# Minibinder mutations against PhnN

The target is ribose 1,5-bisphosphate phosphokinase PhnN from an Alphaproteobacteria bacterium.

Target sequence: MSGALFLIVGPSGAGKDTLIAGARNYLSEGYAFPRRTITRPVQSGGEDHIAANVAAFEAQERAGAFALSWRAHGVAYGIPTNIVEYLANGTHVVINVSRTVVADAKARFAPTRVILVTASPTVLRERLQARGREAPDGIDERLNRAQPVTADAVVVNDGALEPAVEAFVTALKG

Starting binder sequence: SELEELYRILARFMPPDPAAEMARRVLAIIERGGDDRELVRVFARYSGYFESEEAEILAWNKVQRFRDRVRAAQ

Here is the predicted structure of the unmutated complex.
Amino acid sequence: MSGALFLIVGPSGAGKDTLIAGARNYLSEGYAFPRRTITRPVQSGGEDHIAANVAAFEAQERAGAFALSWRAHGVAYGIPTNIVEYLANGTHVVINVSRTVVADAKARFAPTRVILVTASPTVLRERLQARGREAPDGIDERLNRAQPVTADAVVVNDGALEPAVEAFVTALKG
Amino acid sequence: SELEELYRILARFMPPDPAAEMARRVLAIIERGGDDRELVRVFARYSGYFESEEAEILAWNKVQRFRDRVRAAQ
């Protein structure tokens, strides 16, 4: 029996990485939470990813190191091929991805589940402003907003962290 | 009617057909006493139809005011 690939999607400010970290504390058996490789430095308070410069990332990509890869806002993202082994061994995989790769991931992996993490529009804006980040309004962000994605579950992370983590863990078990 | 008013709020910020669908869903939540999480789920479902993030925020604020007014009148 293969494990399921859980694709965690949602807008900036939704707290996807925070919920993933919380779920990791609760779900140790049968779930894997692989690090992404990203062409930006690791930042405190953010995702614990594997940093790579552009040249190293492109070399890894050409060598087939990533099961999925994409670009957004001048940054490249890669999901390690070791997820194939996890899934083949019946381990579920939980990974944060752009909605733009959901169709490709569904075509390549089964079963695949999509969990949308979101918050009210006001909370999303407030969280981005508190980090000193303006919400992106460029062409890439508008294209992402226009691209539909059907979620198997929606987790609202609008207030207290613990209830949101609980709802997220429930969605990963369903 | 309340549905027509809610439709007019949403149609300022998105195309008519999704605005009409969203208005029905939002009104149903308001009428049954649903909480903000249910409203957030509907906004997330229709997020791609708003013409910008600013439009979505304005719509959210107006829908919240509409809900408060409807509930205060009951």

Every structure and effect described here comes from computational prediction, not measurement.

1. With Gly48 to Trp and Phe50 to Gln, the candidate is predicted to bind more weakly than the reference (the best design so far, here the starting binder). The original residues, in binder helix 3 and the following loop, only graze target Arg145. The candidate has no reliable placement; tryptophan may crowd the site, but either mutation could be responsible.

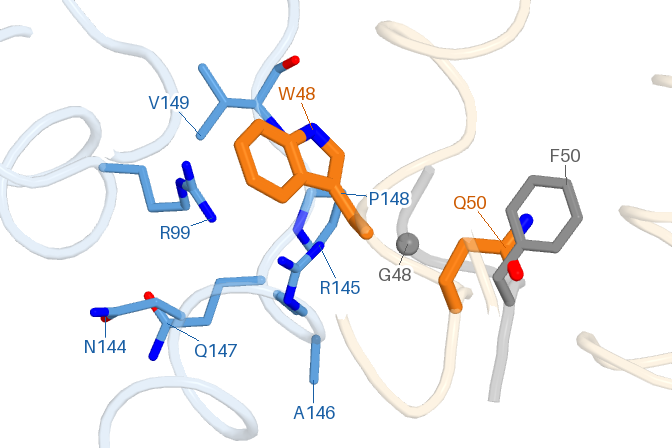
Gly48 to Trp and Phe50 to Gln near target Arg145 and Ala146, with old side chains gray, new ones orange and target residues blue, as in all close-ups. Here and below, any dashes link polar atoms that lie close in one sampled model; the text follows the consensus of the predictions, so the two can differ.

2. The model says Arg41 to Thr leaves binding about the same. Arginine, in helix 3, lies against target strand residues Val154 and Val156, while the shorter threonine reaches only Val154. The second contact seems dispensable.

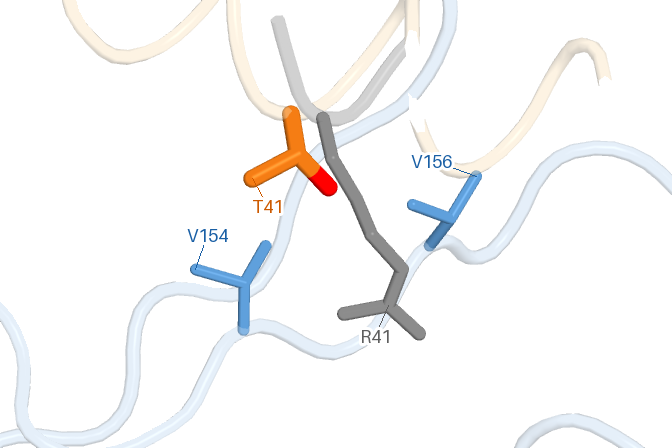
Arg41 to Thr beside target Val154 and Val156.

3. Swapped into the reference, Val40 to Asp and Glu54 to Phe severely impair predicted binding. Val40 in helix 3 nestles against target Ala119, Ser120 and Val156, whereas Glu54 in helix 4 just brushes target Arg125. No dependable pose emerges. Burying a charge in place of valine is a plausible cause, though the mutations are not separated.

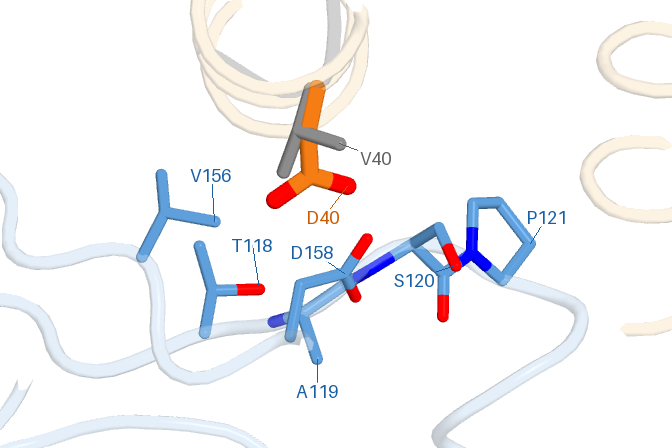
Val40 to Asp, laid onto the reference pose, with target Ala119, Ser120 and Val156.

4. The candidate with Arg37 to Phe and Glu54 to Lys is expected to bind more weakly than the reference. Arg37 in helix 3 rests on target Val156, and the new contacts are uncertain. A rigid ring may fit worse than a flexible chain, or Lys54 may repel target Arg125.

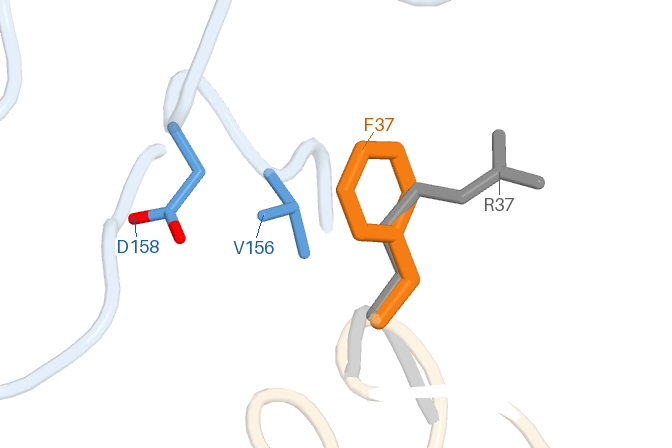
Arg37 to Phe near target Val156 and Asp158.

5. In the model, Val40 to Ile with Asn61 to Leu leaves binding essentially unchanged. Isoleucine keeps valine's contacts and adds target Asp158. Leu61 in helix 4 packs against target Thr122, which asparagine hardly reaches, and binder Glu53 gains packing on target Arg125. The added contacts bring no net benefit.

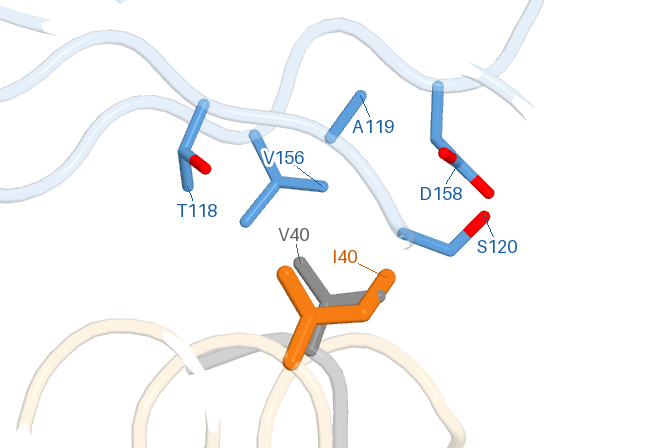
Val40 to Ile among target Ala119, Ser120, Val156 and Asp158.

6. Introducing Glu56 to Leu impairs predicted binding. Glutamate, in helix 4, leans on target Pro121 and forms a salt bridge with target Arg145. The candidate cannot be placed with confidence. Leucine offers only hydrocarbon, so this site may prefer a longer side chain with a polar tip.

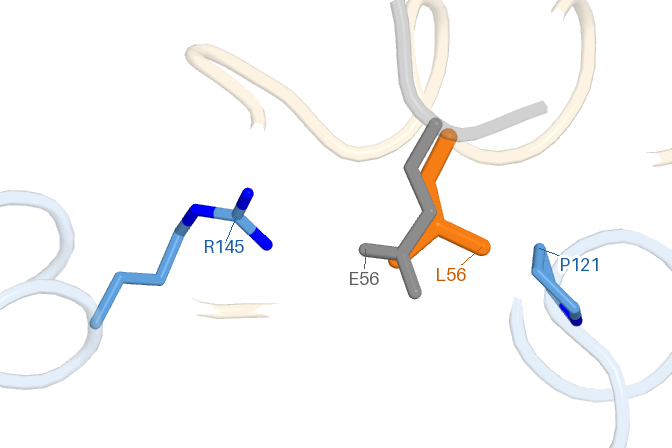
Glu56 to Leu, laid onto the reference pose, with target Pro121 and Arg145.

7. Against the reference, the Trp60 to His candidate is predicted to bind far more weakly. Tryptophan, in helix 4, covers target Ser120 and Pro121, and proline packs well against a broad aromatic face. The pose becomes uncertain, probably because histidine's smaller, more polar ring cannot supply that surface.

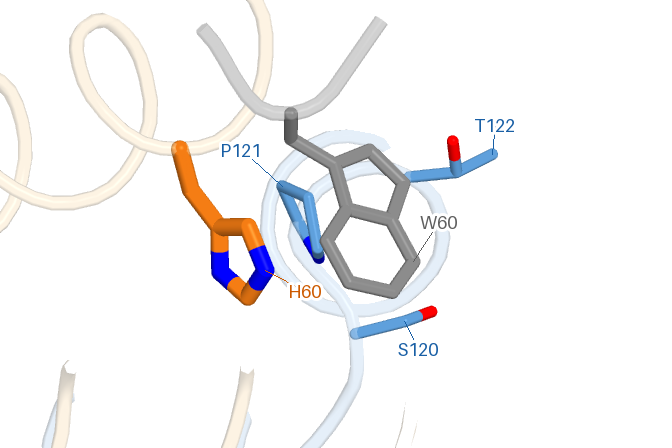
Trp60 to His beside target Ser120, Pro121 and Thr122.

8. The model says Phe43 to Val with Glu53 to Asp weakens the interface. Phe43 in helix 3 only skims target Pro121, and Glu53 in helix 4 forms a salt bridge with target Arg125. Without a trustworthy pose the cause is open: aspartate may fall short, or valine may underfill the binder's own packing.

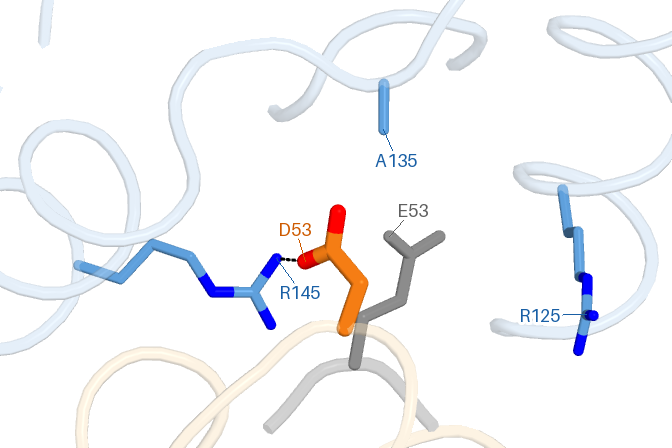
Glu53 to Asp near target Arg125 and Arg145.

9. Placed in the reference, Trp60 to Asn sharply reduces predicted binding. The ring that lies over target Ser120 and Pro121 is gone, and no convincing arrangement replaces it. Together with histidine, this suggests that the position needs a large, mostly nonpolar surface.

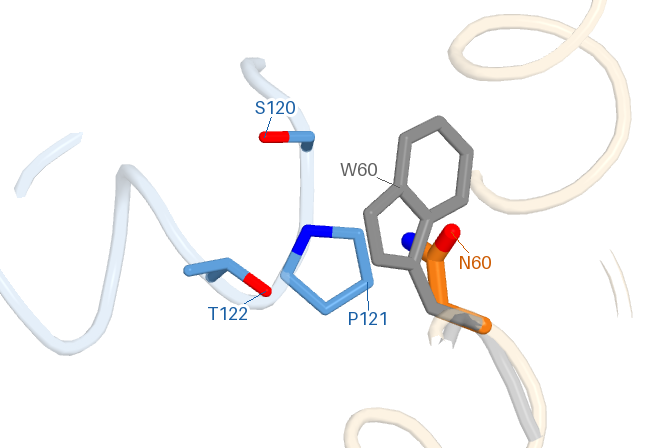
Trp60 to Asn, laid onto the reference pose, with target Ser120, Pro121 and Thr122.

10. With Val40 to Ile alone, the candidate is predicted to bind more tightly than the reference. Isoleucine retains target Ala119, Ser120 and Val156 and extends to Asp158, so its extra carbon probably fills the site better. By comparison, Leu61 appears to cancel this benefit in candidate 5. Ile40 enters the reference.

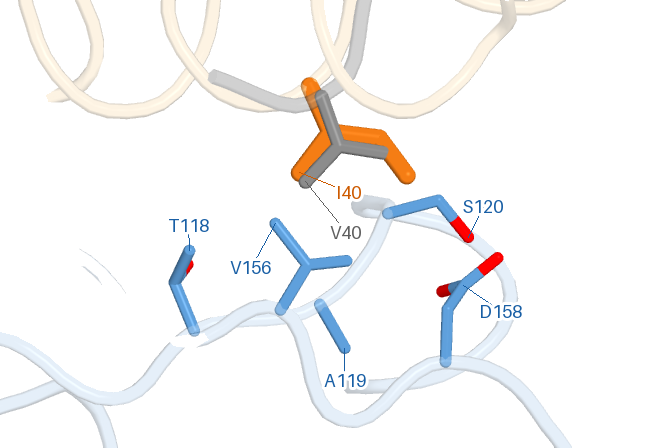
Val40 to Ile with target Thr118, Ala119, Ser120, Val156 and Asp158.

11. According to the model, Ile40 to Gly with Tyr49 to Phe greatly weakens the interface, leaving no reliable pose. Glycine removes the side chain that meets target Ala119, Ser120, Val156 and Asp158, and it can destabilize a helix. Tyr49 in helix 3 has no steady target contact, making position 40 the likelier cause.

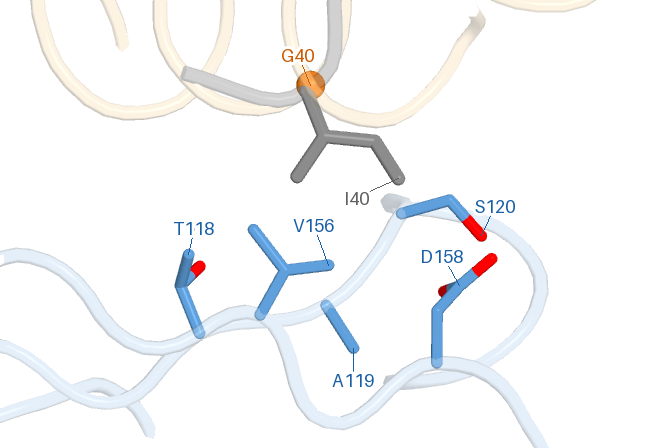
Ile40 to Gly, laid onto the reference pose, with target Ala119, Ser120, Val156 and Asp158.

12. Swapped in together, Arg41 to Lys and Arg45 to His boost predicted binding. Lysine keeps the packing on target Val154 and Val156 but loses the hydrogen bond that arginine makes to the Val154 backbone in the current reference. Neither residue at position 45, in helix 3, touches the target steadily. Binder Gly48 gains a backbone hydrogen bond with target Arg145, which may help, though neither mutation can be credited alone. Both join the reference.

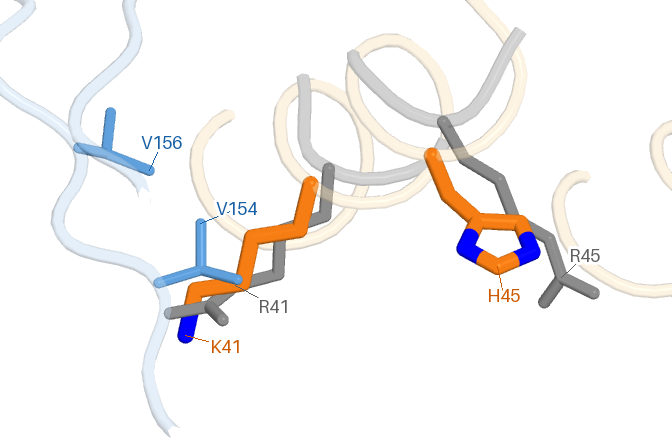
Arg41 to Lys and Arg45 to His, with target Val154 and Val156.

13. The Tyr49 to Phe candidate and the reference are expected to bind about equally. Neither ring makes a lasting target contact, so the hydroxyl seems unimportant here. The backbone bond from binder Gly48 to target Arg145 disappears at no clear cost.

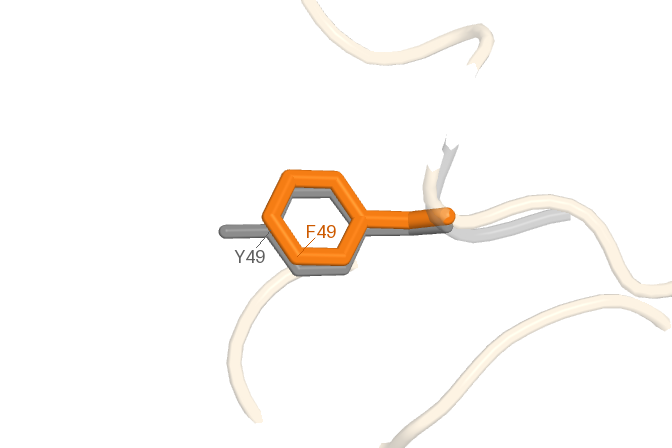
Tyr49 to Phe, with no target residue close enough to be drawn.

14. The model says Ser47 to Gly weakens the interface. Both residues only graze target Arg145, and the neighboring Gly48 loses its backbone bond to that arginine. Candidate 13 tolerates the same loss, so a second glycine loosening the end of helix 3 may be the better explanation.

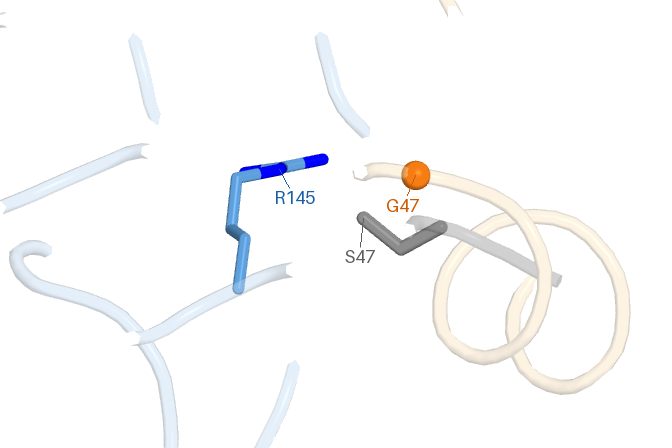
Ser47 to Gly near target Arg145.

15. Added to the reference, Tyr49 to Phe and Glu56 to Lys boost predicted binding. Phe49 now packs against the target loop at Ala146, Gln147 and Pro148. Lys56 keeps the contact with target Pro121, and the glutamate it replaces has already lost its salt bridge in this reference. Binder His45 gains packing on target Pro148 and a backbone hydrogen bond with Val149. Binder Gly48 shifts its bond from target Arg145 to Ala146, while Glu53 loses its salt bridge with target Arg125. Since Phe49 alone changes little, Lys56 seems to enable this rearrangement, by itself or with the ring. Both are carried forward.

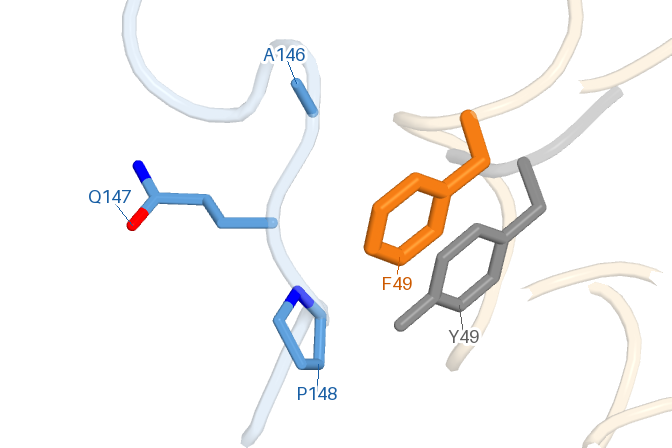
Tyr49 to Phe against target Ala146, Gln147 and Pro148.

16. Relative to the reference, the Ile40 to Thr candidate has weaker predicted binding. Threonine still meets target Ala119, Ser120 and Val156 but no longer reaches Asp158. It is smaller and more polar, which again suggests that this site favors hydrophobic filling.

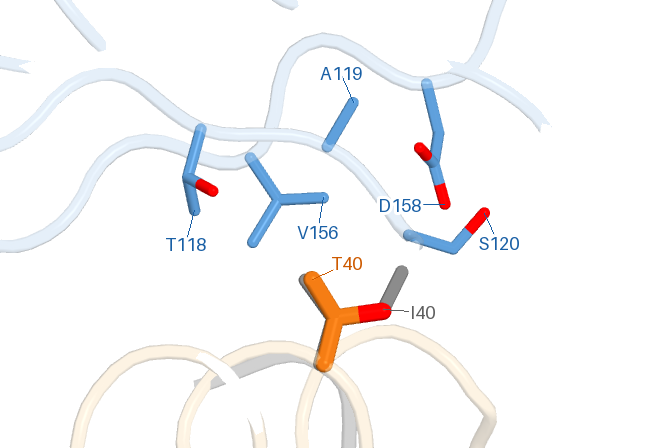
Ile40 to Thr among target Ala119, Ser120, Val156 and Asp158.

17. In the model, Arg37 to Trp with Phe49 to Thr weakens the interface drastically, and the binder's placement becomes uncertain. Tryptophan adds bulk where arginine rests on target Val156, and threonine removes the ring lying against target Ala146, Gln147 and Pro148. Either could account for the loss.

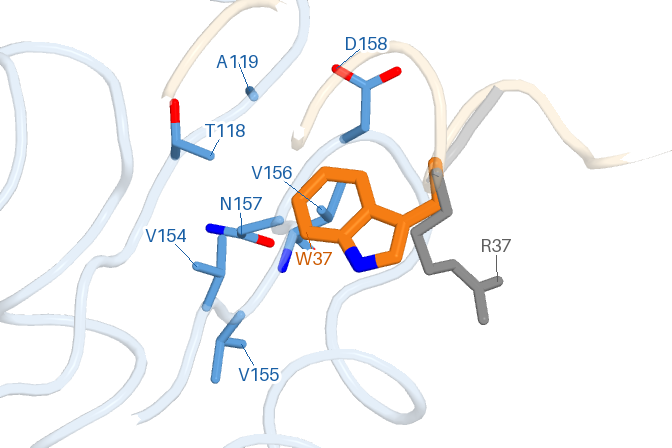
Arg37 to Trp, laid onto the reference pose, near target Val154, Val156 and Asp158.

18. Swapping in His45 to Tyr and Gly48 to Leu badly impairs predicted binding. Tyr45 scarcely touches target Pro148 and lacks histidine's hydrogen bonds to Val149. Leu48 packs on target Glu141 and loses the backbone bond to Ala146, while binder Phe49 comes away from target Ala146 and Gln147. One or both larger side chains probably hold the helix off this loop.

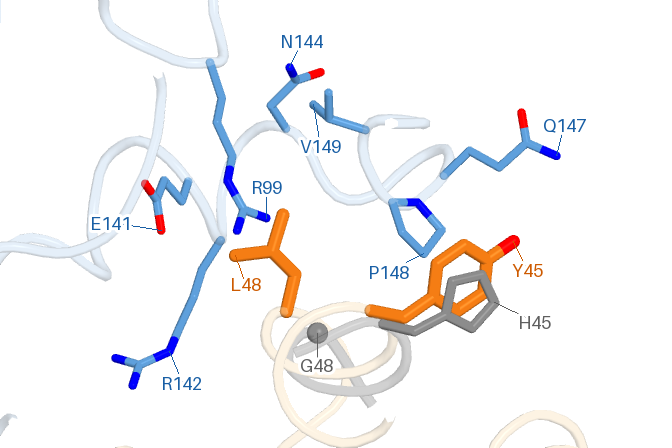
Gly48 to Leu and His45 to Tyr near target Glu141, Gln147, Pro148 and Val149.

Candidate 15 is the best design overall, carrying Val40 to Ile, Arg41 to Lys, Arg45 to His, Tyr49 to Phe and Glu56 to Lys. Its interface is confidently modelled, and it is predicted to bind far better than the starting binder.

Final binder sequence: SELEELYRILARFMPPDPAAEMARRVLAIIERGGDDRELIKVFAHYSGFFESEEAKILAWNKVQRFRDRVRAAQ

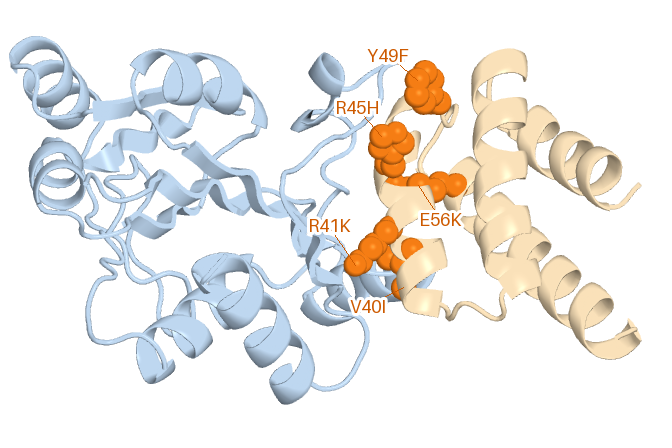
The final complex, with the target pale blue, the binder pale orange and side chains that differ from the start as orange spheres.

Against this target, the predictions favor a branched hydrophobic residue at binder position 40, best of all isoleucine, filling the site at target Ala119, Ser120, Val156 and Asp158. They also favor tryptophan at 60 over target Ser120 and Pro121, with Ile57 and a long, polar-tipped residue such as Lys56 alongside. Binder Arg37 and Lys41 lie across the target's strand valines, though position 41 tolerates threonine, and Ala44 meets target Thr118. The target loop from Ala146 to Val149 is best matched by the combination of His45, Gly48 and Phe49, which provides backbone hydrogen bonds and ring packing. The starting salt bridges appear dispensable in that setting.

The predictions argue against small or polar residues at binder positions 40 and 60, leucine at 56 and glycine at 47. Bulky residues at 48 and aromatic rings at 37 also look unfavorable, although these are only tested alongside other mutations.